Side chain swaps in a minibinder against an archaeal TrmB domain protein

The target was a transcription regulator TrmB N-terminal domain-containing protein from a Candidatus Woesearchaeota archaeon: MQQEKQFLLDLKKHFRLNIYEVKIWTSLLSRGIASAGELADISGVPRSRCYDVLESLEKKGFIIMKIGKPIKYLAVKPEIILDRVKKNITEDADELEKQMDNIKETSEFKELELLHKTGVKHVDVSSISKSIVGRTNINRFIKDVIPKAKSSIVIVATQQHLDRIAKLLKNFMPNFGKKGMKVRLYSPYNKDVMKKLQNIEHIEYNPNSSFLTIDGKEMIFMISNVSVAPDYEVSIWINSPFFVSAVDVLFAESLK

The starting design was a minibinder of 64 residues: RRRRRYFYYFSRNGYSLYIFYYQDEDGDQYLYVYLSNDDKSLFFFFYWDKDGKLKEYYEYEFYN

The binder laid its five strands across a broad, largely hydrophobic site. Target residues Phe221, Ile223, Val234 and Ile236 formed one stretch of it, and a helix carrying Phe242, Phe243, Ala246 and Leu250 formed another. The target's Ser129, Lys130 and Ser131 offered a more polar patch.

Every structure and outcome described here was computed, and none was measured. Each candidate carried one or more swaps and was compared with the reference, meaning the best design up to that point.

The first candidate, W48Y, ranked better than the starting design. On the binder's fourth strand, Trp48 had hydrogen bonded to target Ser129 and rested against Ser129, Lys130, Ser131 and Ile236, and tyrosine did the same. The binder shifted, however, bringing its Ile19 against target Ile223 and its Leu31 against target Ile236, while its Leu42 left target Ala246. The smaller ring may have let the sheet settle more comfortably. This candidate became the reference.

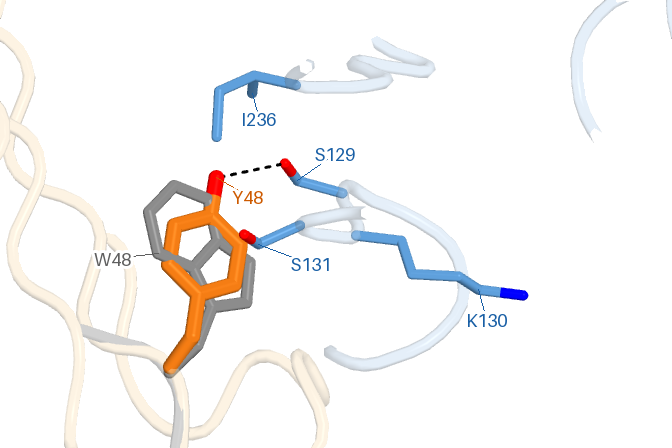
W48Y, with the old side chain in gray, the new one in orange, and target Ser129, Lys130, Ser131 and Ile236 in blue. Each close-up shows one of several predicted models, with close polar atoms joined by dashes; the text follows the consensus of the predictions, so the two can differ.

Q29L with K55W was computed to be unfavorable. Binder Gln29, on the third strand, had hydrogen bonded to target Ser131, whereas leucine had no polar group to offer and only grazed Val234 and Ile236. On the fifth strand, Trp55 made hardly more contact than the lysine it replaced. The lost hydrogen bond was a plausible cause, although neither swap was tested alone.

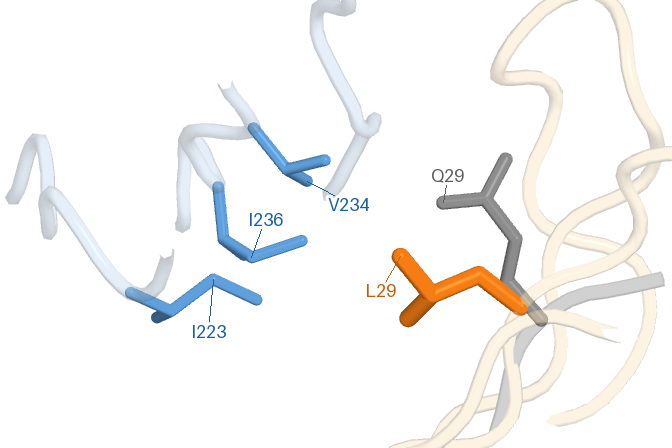
Q29L near target Ile223, Val234 and Ile236.

Combining N13Q, I19V and L35F left predicted affinity about the same, so the reference stayed. The binder's loop residue 13 lost its hydrogen bond to the backbone of target Glu253. On the second strand, the shorter Val19 kept target Phe221 but no longer reached Ile223, and on the third, Phe35 met target Leu250 as leucine had. These changes were either individually mild or offset one another.

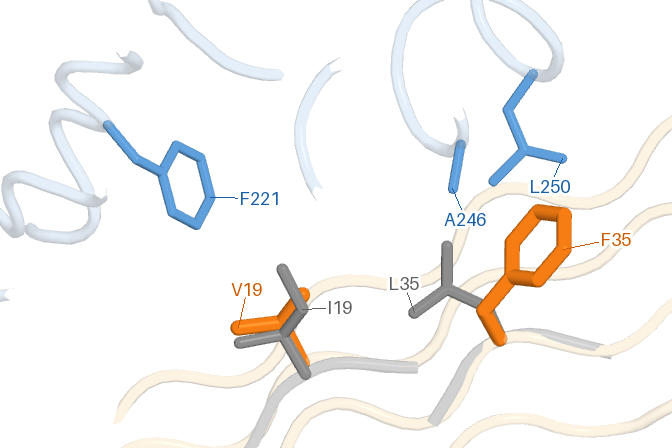
L35F and I19V with target Phe221, Ala246 and Leu250.

I19V paired with K53D ranked about level with the reference and was not kept. Binder Val19 again held target Phe221 and let go of Ile223. Reversing the charge at loop position 53 created a salt bridge with target Lys130, but no net benefit followed, perhaps because charged groups on a loop are already well satisfied by water.

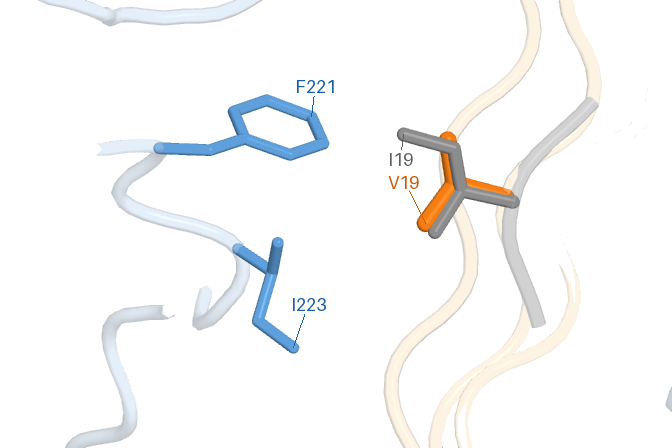
I19V beside target Phe221 and Ile223.

The candidate carrying Q29M and Y48L ranked far worse. It could not be placed reliably on the target, so its contacts were unknown. In the reference, binder Gln29 and Tyr48 had hydrogen bonded to target Ser131 and Ser129, respectively. Putting nonpolar side chains at both positions probably removed the binder's match to this polar patch.

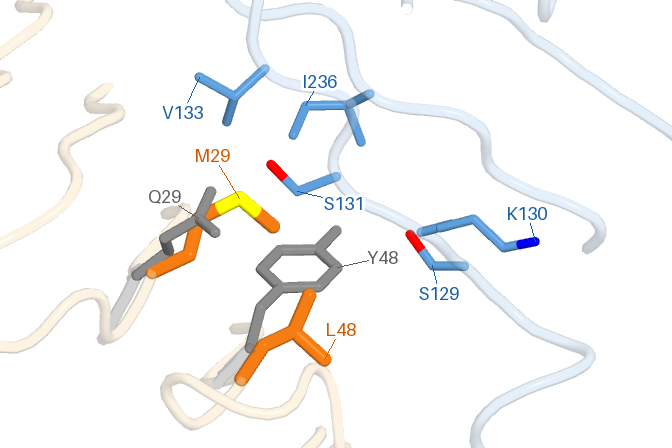
Y48L and Q29M laid onto the reference pose, with target Ser129, Lys130, Ser131, Val133 and Ile236.

Y6Q, L54V and N64D together gave a much lower predicted affinity. On the first strand, binder Tyr6 had lain against target Ile223, Ser224, Val228 and Val234 and hydrogen bonded to the backbone of Tyr232. Glutamine retained only Ile223. The shorter Val54, in a binder loop, lost target Ile128, while position 64 had no lasting contact in either form. Losing the broad aromatic face at position 6 looked like the main cost, though the loop may have contributed.

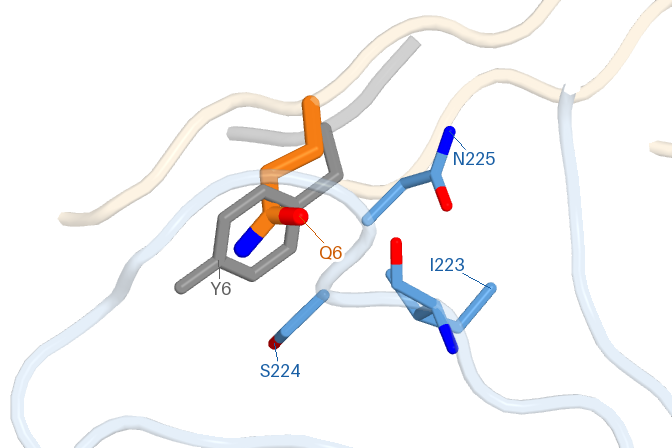
Y6Q with target Ile223, Ser224 and Asn225.

The single swap E61Q made essentially no difference to the ranking. Neither glutamate nor glutamine at this fifth-strand position engaged the target consistently, so the charge apparently mattered little there. The reference kept Glu61.

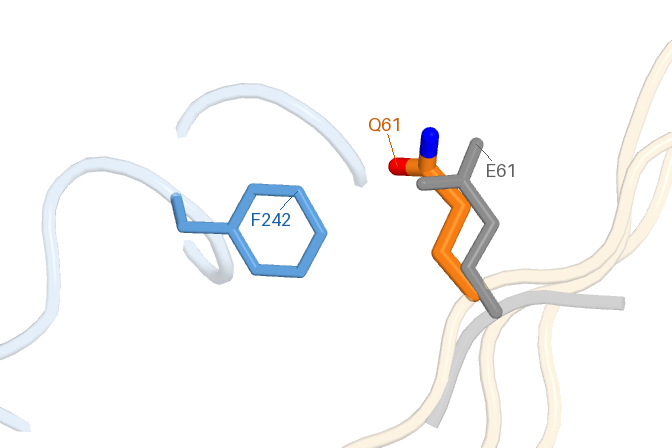
E61Q shown with target Phe242.

L31R with F44V was predicted to destabilize the complex severely, and no trustworthy binding arrangement emerged. In the reference, binder Leu31 on the third strand had covered target Ile236, and Phe44 on the fourth had met target Phe242 and Phe243. Arginine would bring a charge to a nonpolar surface, and valine would offer the aromatic pair much less to lean on. Either could have been responsible.

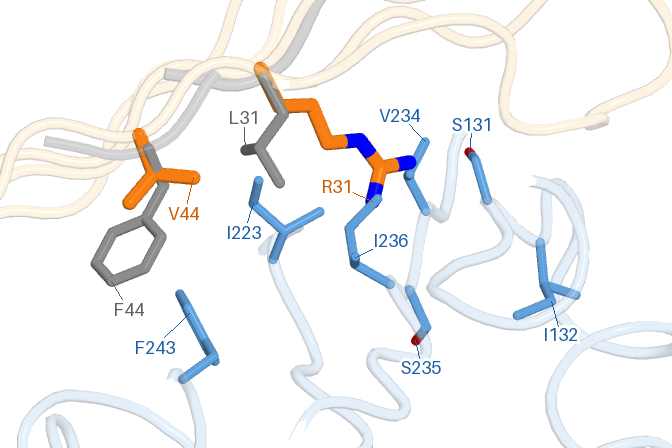
L31R and F44V laid onto the reference pose, with target residues including Ile223, Val234, Ile236 and Phe243.

With I19V, L35I and E59Q, the next candidate was expected to be a stronger binder. Its Val19 stayed on target Phe221 and gave up Ile223. Binder Ile35 exchanged leucine's contact with target Leu250 for a light touch on Ala246 and Val247, and Gln59, on the fifth strand, lay against target Phe242 as glutamate had. A neutral amide may suit that ring better than a charge does. I19V had brought no gain in earlier combinations, which hinted at the other swaps without proving either. All three were carried into the new reference.

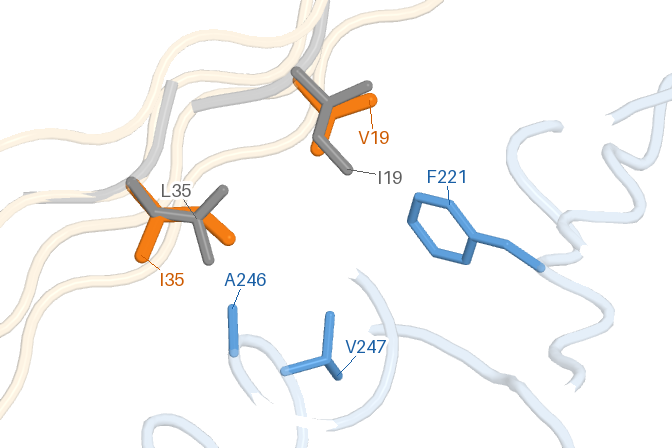
I19V and L35I with target Phe221, Ala246 and Val247.

Y9E was computed to be roughly neutral and was set aside. Binder Tyr9, on the first strand, had only brushed target Arg16, and glutamate was similarly marginal near target Lys66. That such different side chains performed alike suggested that neither contributed much to the interface.

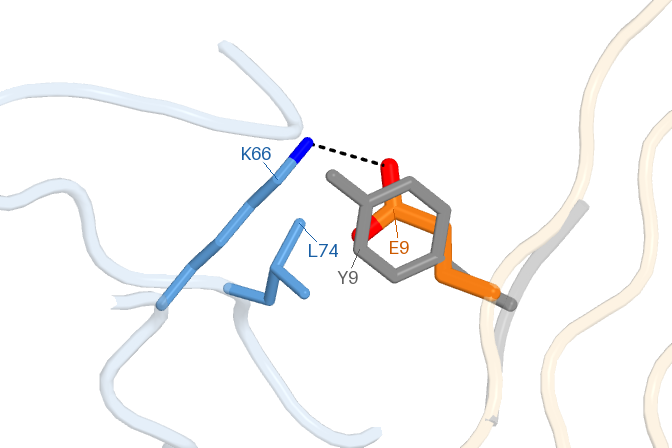
Y9E with target Lys66 and Leu74.

R1D with L17M ranked far better. On the second strand, binder Leu17 had touched target Leu250, and methionine kept that contact while extending to Phe211 and Val247. Its longer, flexible chain seemed well suited to this hydrophobic recess. As the binder moved, its Tyr8 gained a hydrogen bond to the backbone of target Ile223, while its Arg4 and Tyr6 lost theirs to the backbone of target Asp231 and Tyr232. Position 1 had no stable contact before or after, making Met17 the likelier contributor, although the swaps were not separated. This candidate became the reference.

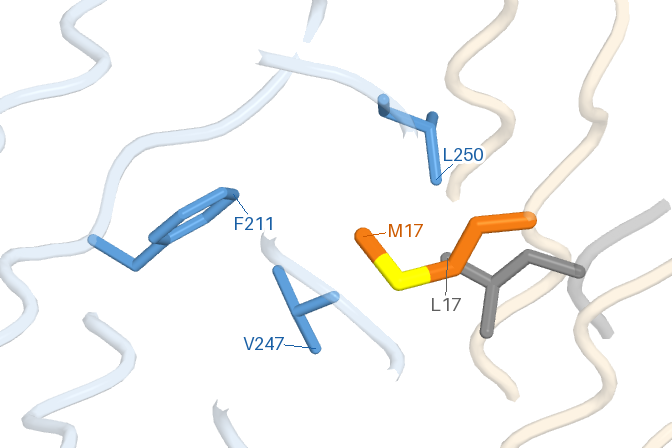
L17M among target Phe211, Val247 and Leu250.

Predicted affinity was lower for F7Y with Y9Q, both on the first strand. Binder position 7 still had no steady partner, and position 9 kept its backbone hydrogen bond to target Asn208, so the local contacts did not explain the result. Farther away, the shifted pose separated binder Met17 from target Phe211 and broke the bond from binder Asn13 to the backbone of target Ala252.

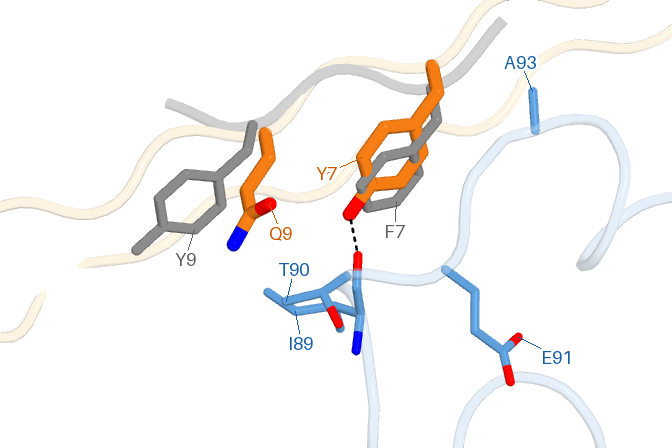
Y9Q and F7Y with target Ile89, Thr90, Glu91 and Ala93.

F44L with Y48W was computed to be strongly unfavorable. Binder Phe44 had spanned target Phe242, Phe243 and Ala246, but leucine reached only Phe243. Trp48 kept tyrosine's partners, yet binder Leu31 came away from target Ile236, undoing a contact gained with W48Y. Tryptophan had already ranked below tyrosine here, so the decline probably reflected that preference as well as poorer coverage of the target helix.

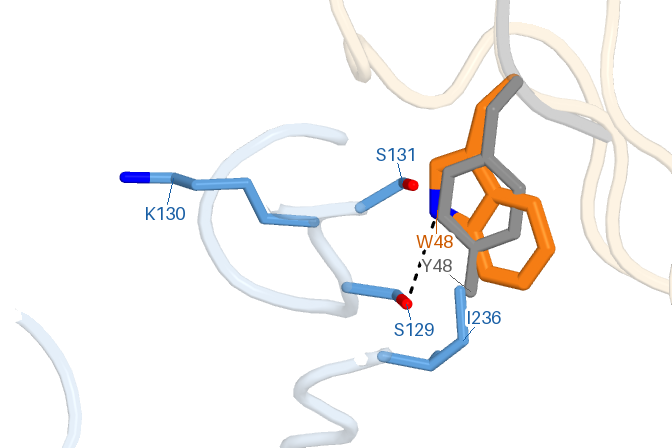
Y48W with target Ser129, Lys130, Ser131 and Ile236, the old binder laid onto the new pose.

A candidate with F7Y, F20Y and Y48W was expected to be a much weaker binder. Its Tyr7 now met target Ala93, its Tyr20 on the second strand skimmed target Glu97, and Trp48 kept the usual partners. Meanwhile, binder Tyr8 and Tyr9 lost their hold on target Asn208. The added hydroxyls may have favored a poorer placement of the first strand, but their effect could not be separated from the return of tryptophan.

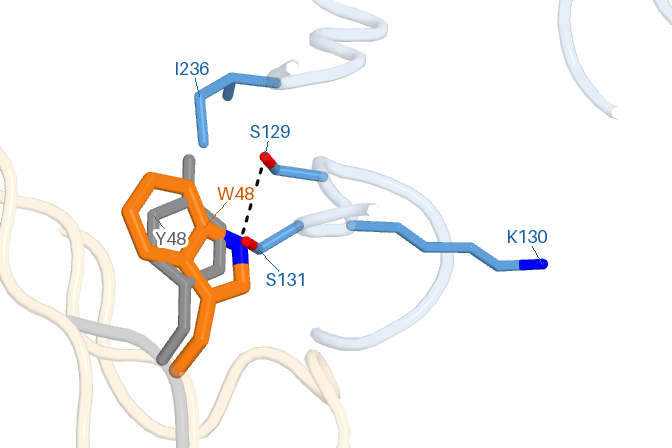
Y48W against target Ser129, Lys130, Ser131 and Ile236.

V19M, F20K and G52N together ranked about the same as the reference. Binder Met19 touched target Phe221 as valine had, and Lys20 formed salt bridges with target Asp94 and Glu97 where phenylalanine had lacked a regular partner. In a binder loop, Asn52 preserved glycine's backbone hydrogen bond to target Ser131 and added some packing there. As with K53D, new charge pairing came without an overall gain, and the swaps were not kept.

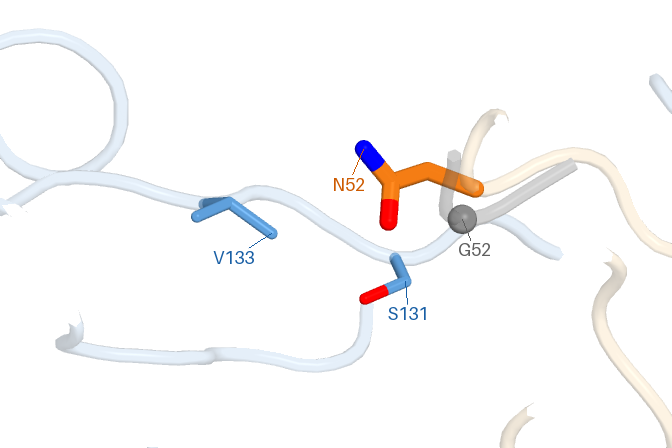
G52N beside target Ser131 and Val133.

V19F with Y60V was predicted to destabilize the complex greatly. Binder Phe19 reached beyond target Phe221 to Ile223 and Phe243, while position 60 on the fifth strand stayed unengaged. The first strand rearranged, regaining some earlier contacts but losing those of binder Tyr9 with target Asn208 and binder Phe10 with target Pro207. A rigid ring may have wedged the surfaces apart where valine, isoleucine and flexible methionine had fitted, though an effect of Y60V on the binder's own sheet remained possible.

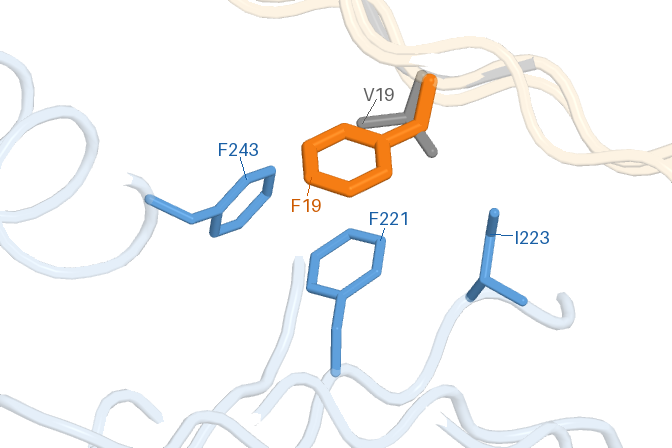
V19F with target Phe221, Ile223 and Phe243.

The combination of F10G, V19L and Y60W ranked far worse. Binder Phe10, on the first strand, had nestled among target Pro207, Ser209, Phe211 and Phe221, and glycine gave up all of these. Binder Leu19 added contact with target Ile223, and Trp60 found no lasting partner. F10G was the most plausible cause, since glycine both vacates the ring's space and tends to weaken a strand.

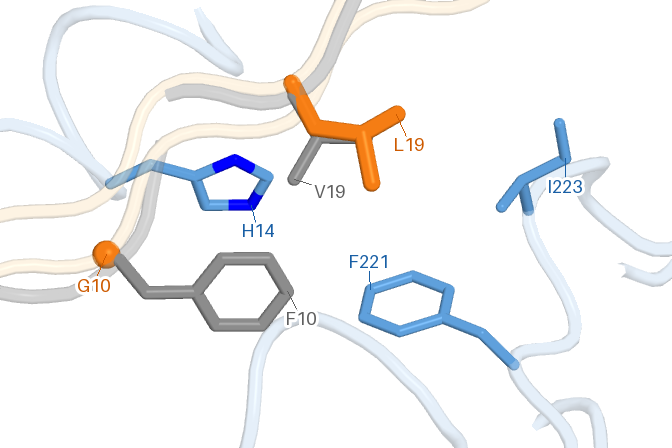
F10G and V19L with target His14, Phe221 and Ile223.

R12F with V33I lowered the predicted affinity. On the first strand, binder Arg12 had lain along target Tyr186, Tyr205, Leu250 and Phe251, while hydrogen bonding to the Leu250 backbone and forming a salt bridge with Glu253. Phenylalanine kept the packing but neither polar interaction. On the third strand, Ile33 met target Phe243 as valine had, though binder Ile35 lost target Val247 and binder Phe44 lost target Ala246. Arginine's mix of a nonpolar stem and a charged tip seemed the better match, but extra bulk at position 33 may also have mattered.

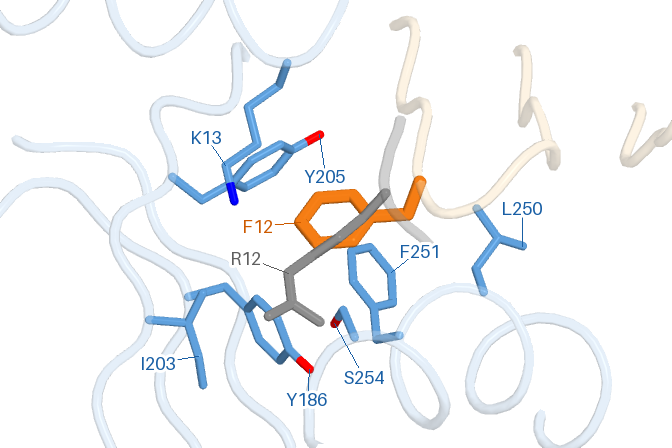
R12F with target residues including Tyr186, Tyr205, Leu250 and Phe251.

The best design overall was the reference established by R1D and L17M, which also carried W48Y, I19V, L35I and E59Q. It ranked far better than the start, and its interface was predicted with confidence.

Its sequence was: DRRRRYFYYFSRNGYSMYVFYYQDEDGDQYLYVYISNDDKSLFFFFYYDKDGKLKEYYQYEFYN

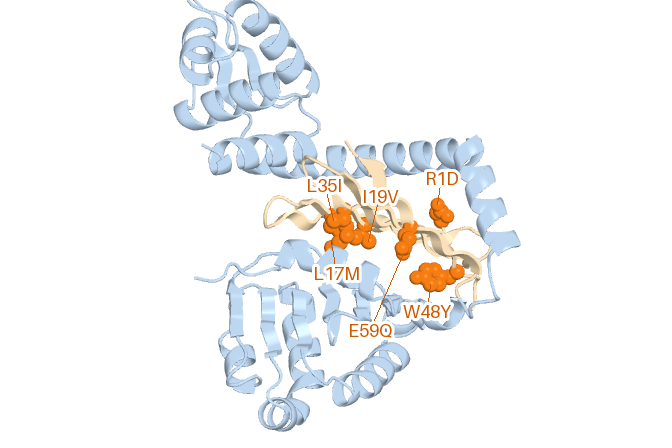
The whole final complex, with the target in pale blue, the binder in pale orange and the side chains that differ from the start as orange spheres.

For this target, the predictions favored a sheet with a closely fitted hydrophobic face. Aromatic binder residues appeared to anchor it, with Tyr6 on target Ile223, Phe10 on target Phe211 and Phe221, and Phe44 on target Phe242 and Phe243. Every candidate that removed one of these rings ranked far worse, although each carried other swaps too. Between the rings, the preferred binder placed a flexible Met17 toward target Phe211, Val247 and Leu250, modest aliphatic side chains at positions 19, 31, 33 and 35, and a neutral Gln59 beside target Phe242.

Around that face, the predictions favored side chains able to hydrogen bond: binder Tyr48 at target Ser129, binder Gln29 at target Ser131, and binder Arg12 at target Leu250 and Glu253. Tyrosine over tryptophan at position 48 was the only gain isolated by a single swap. The combined swaps argued against a bulky ring at binder position 19, a charge at 31, nonpolar replacements at 12 and 29, and possibly tyrosine at 7. Added salt bridges from positions 20 and 53 came with no net predicted benefit.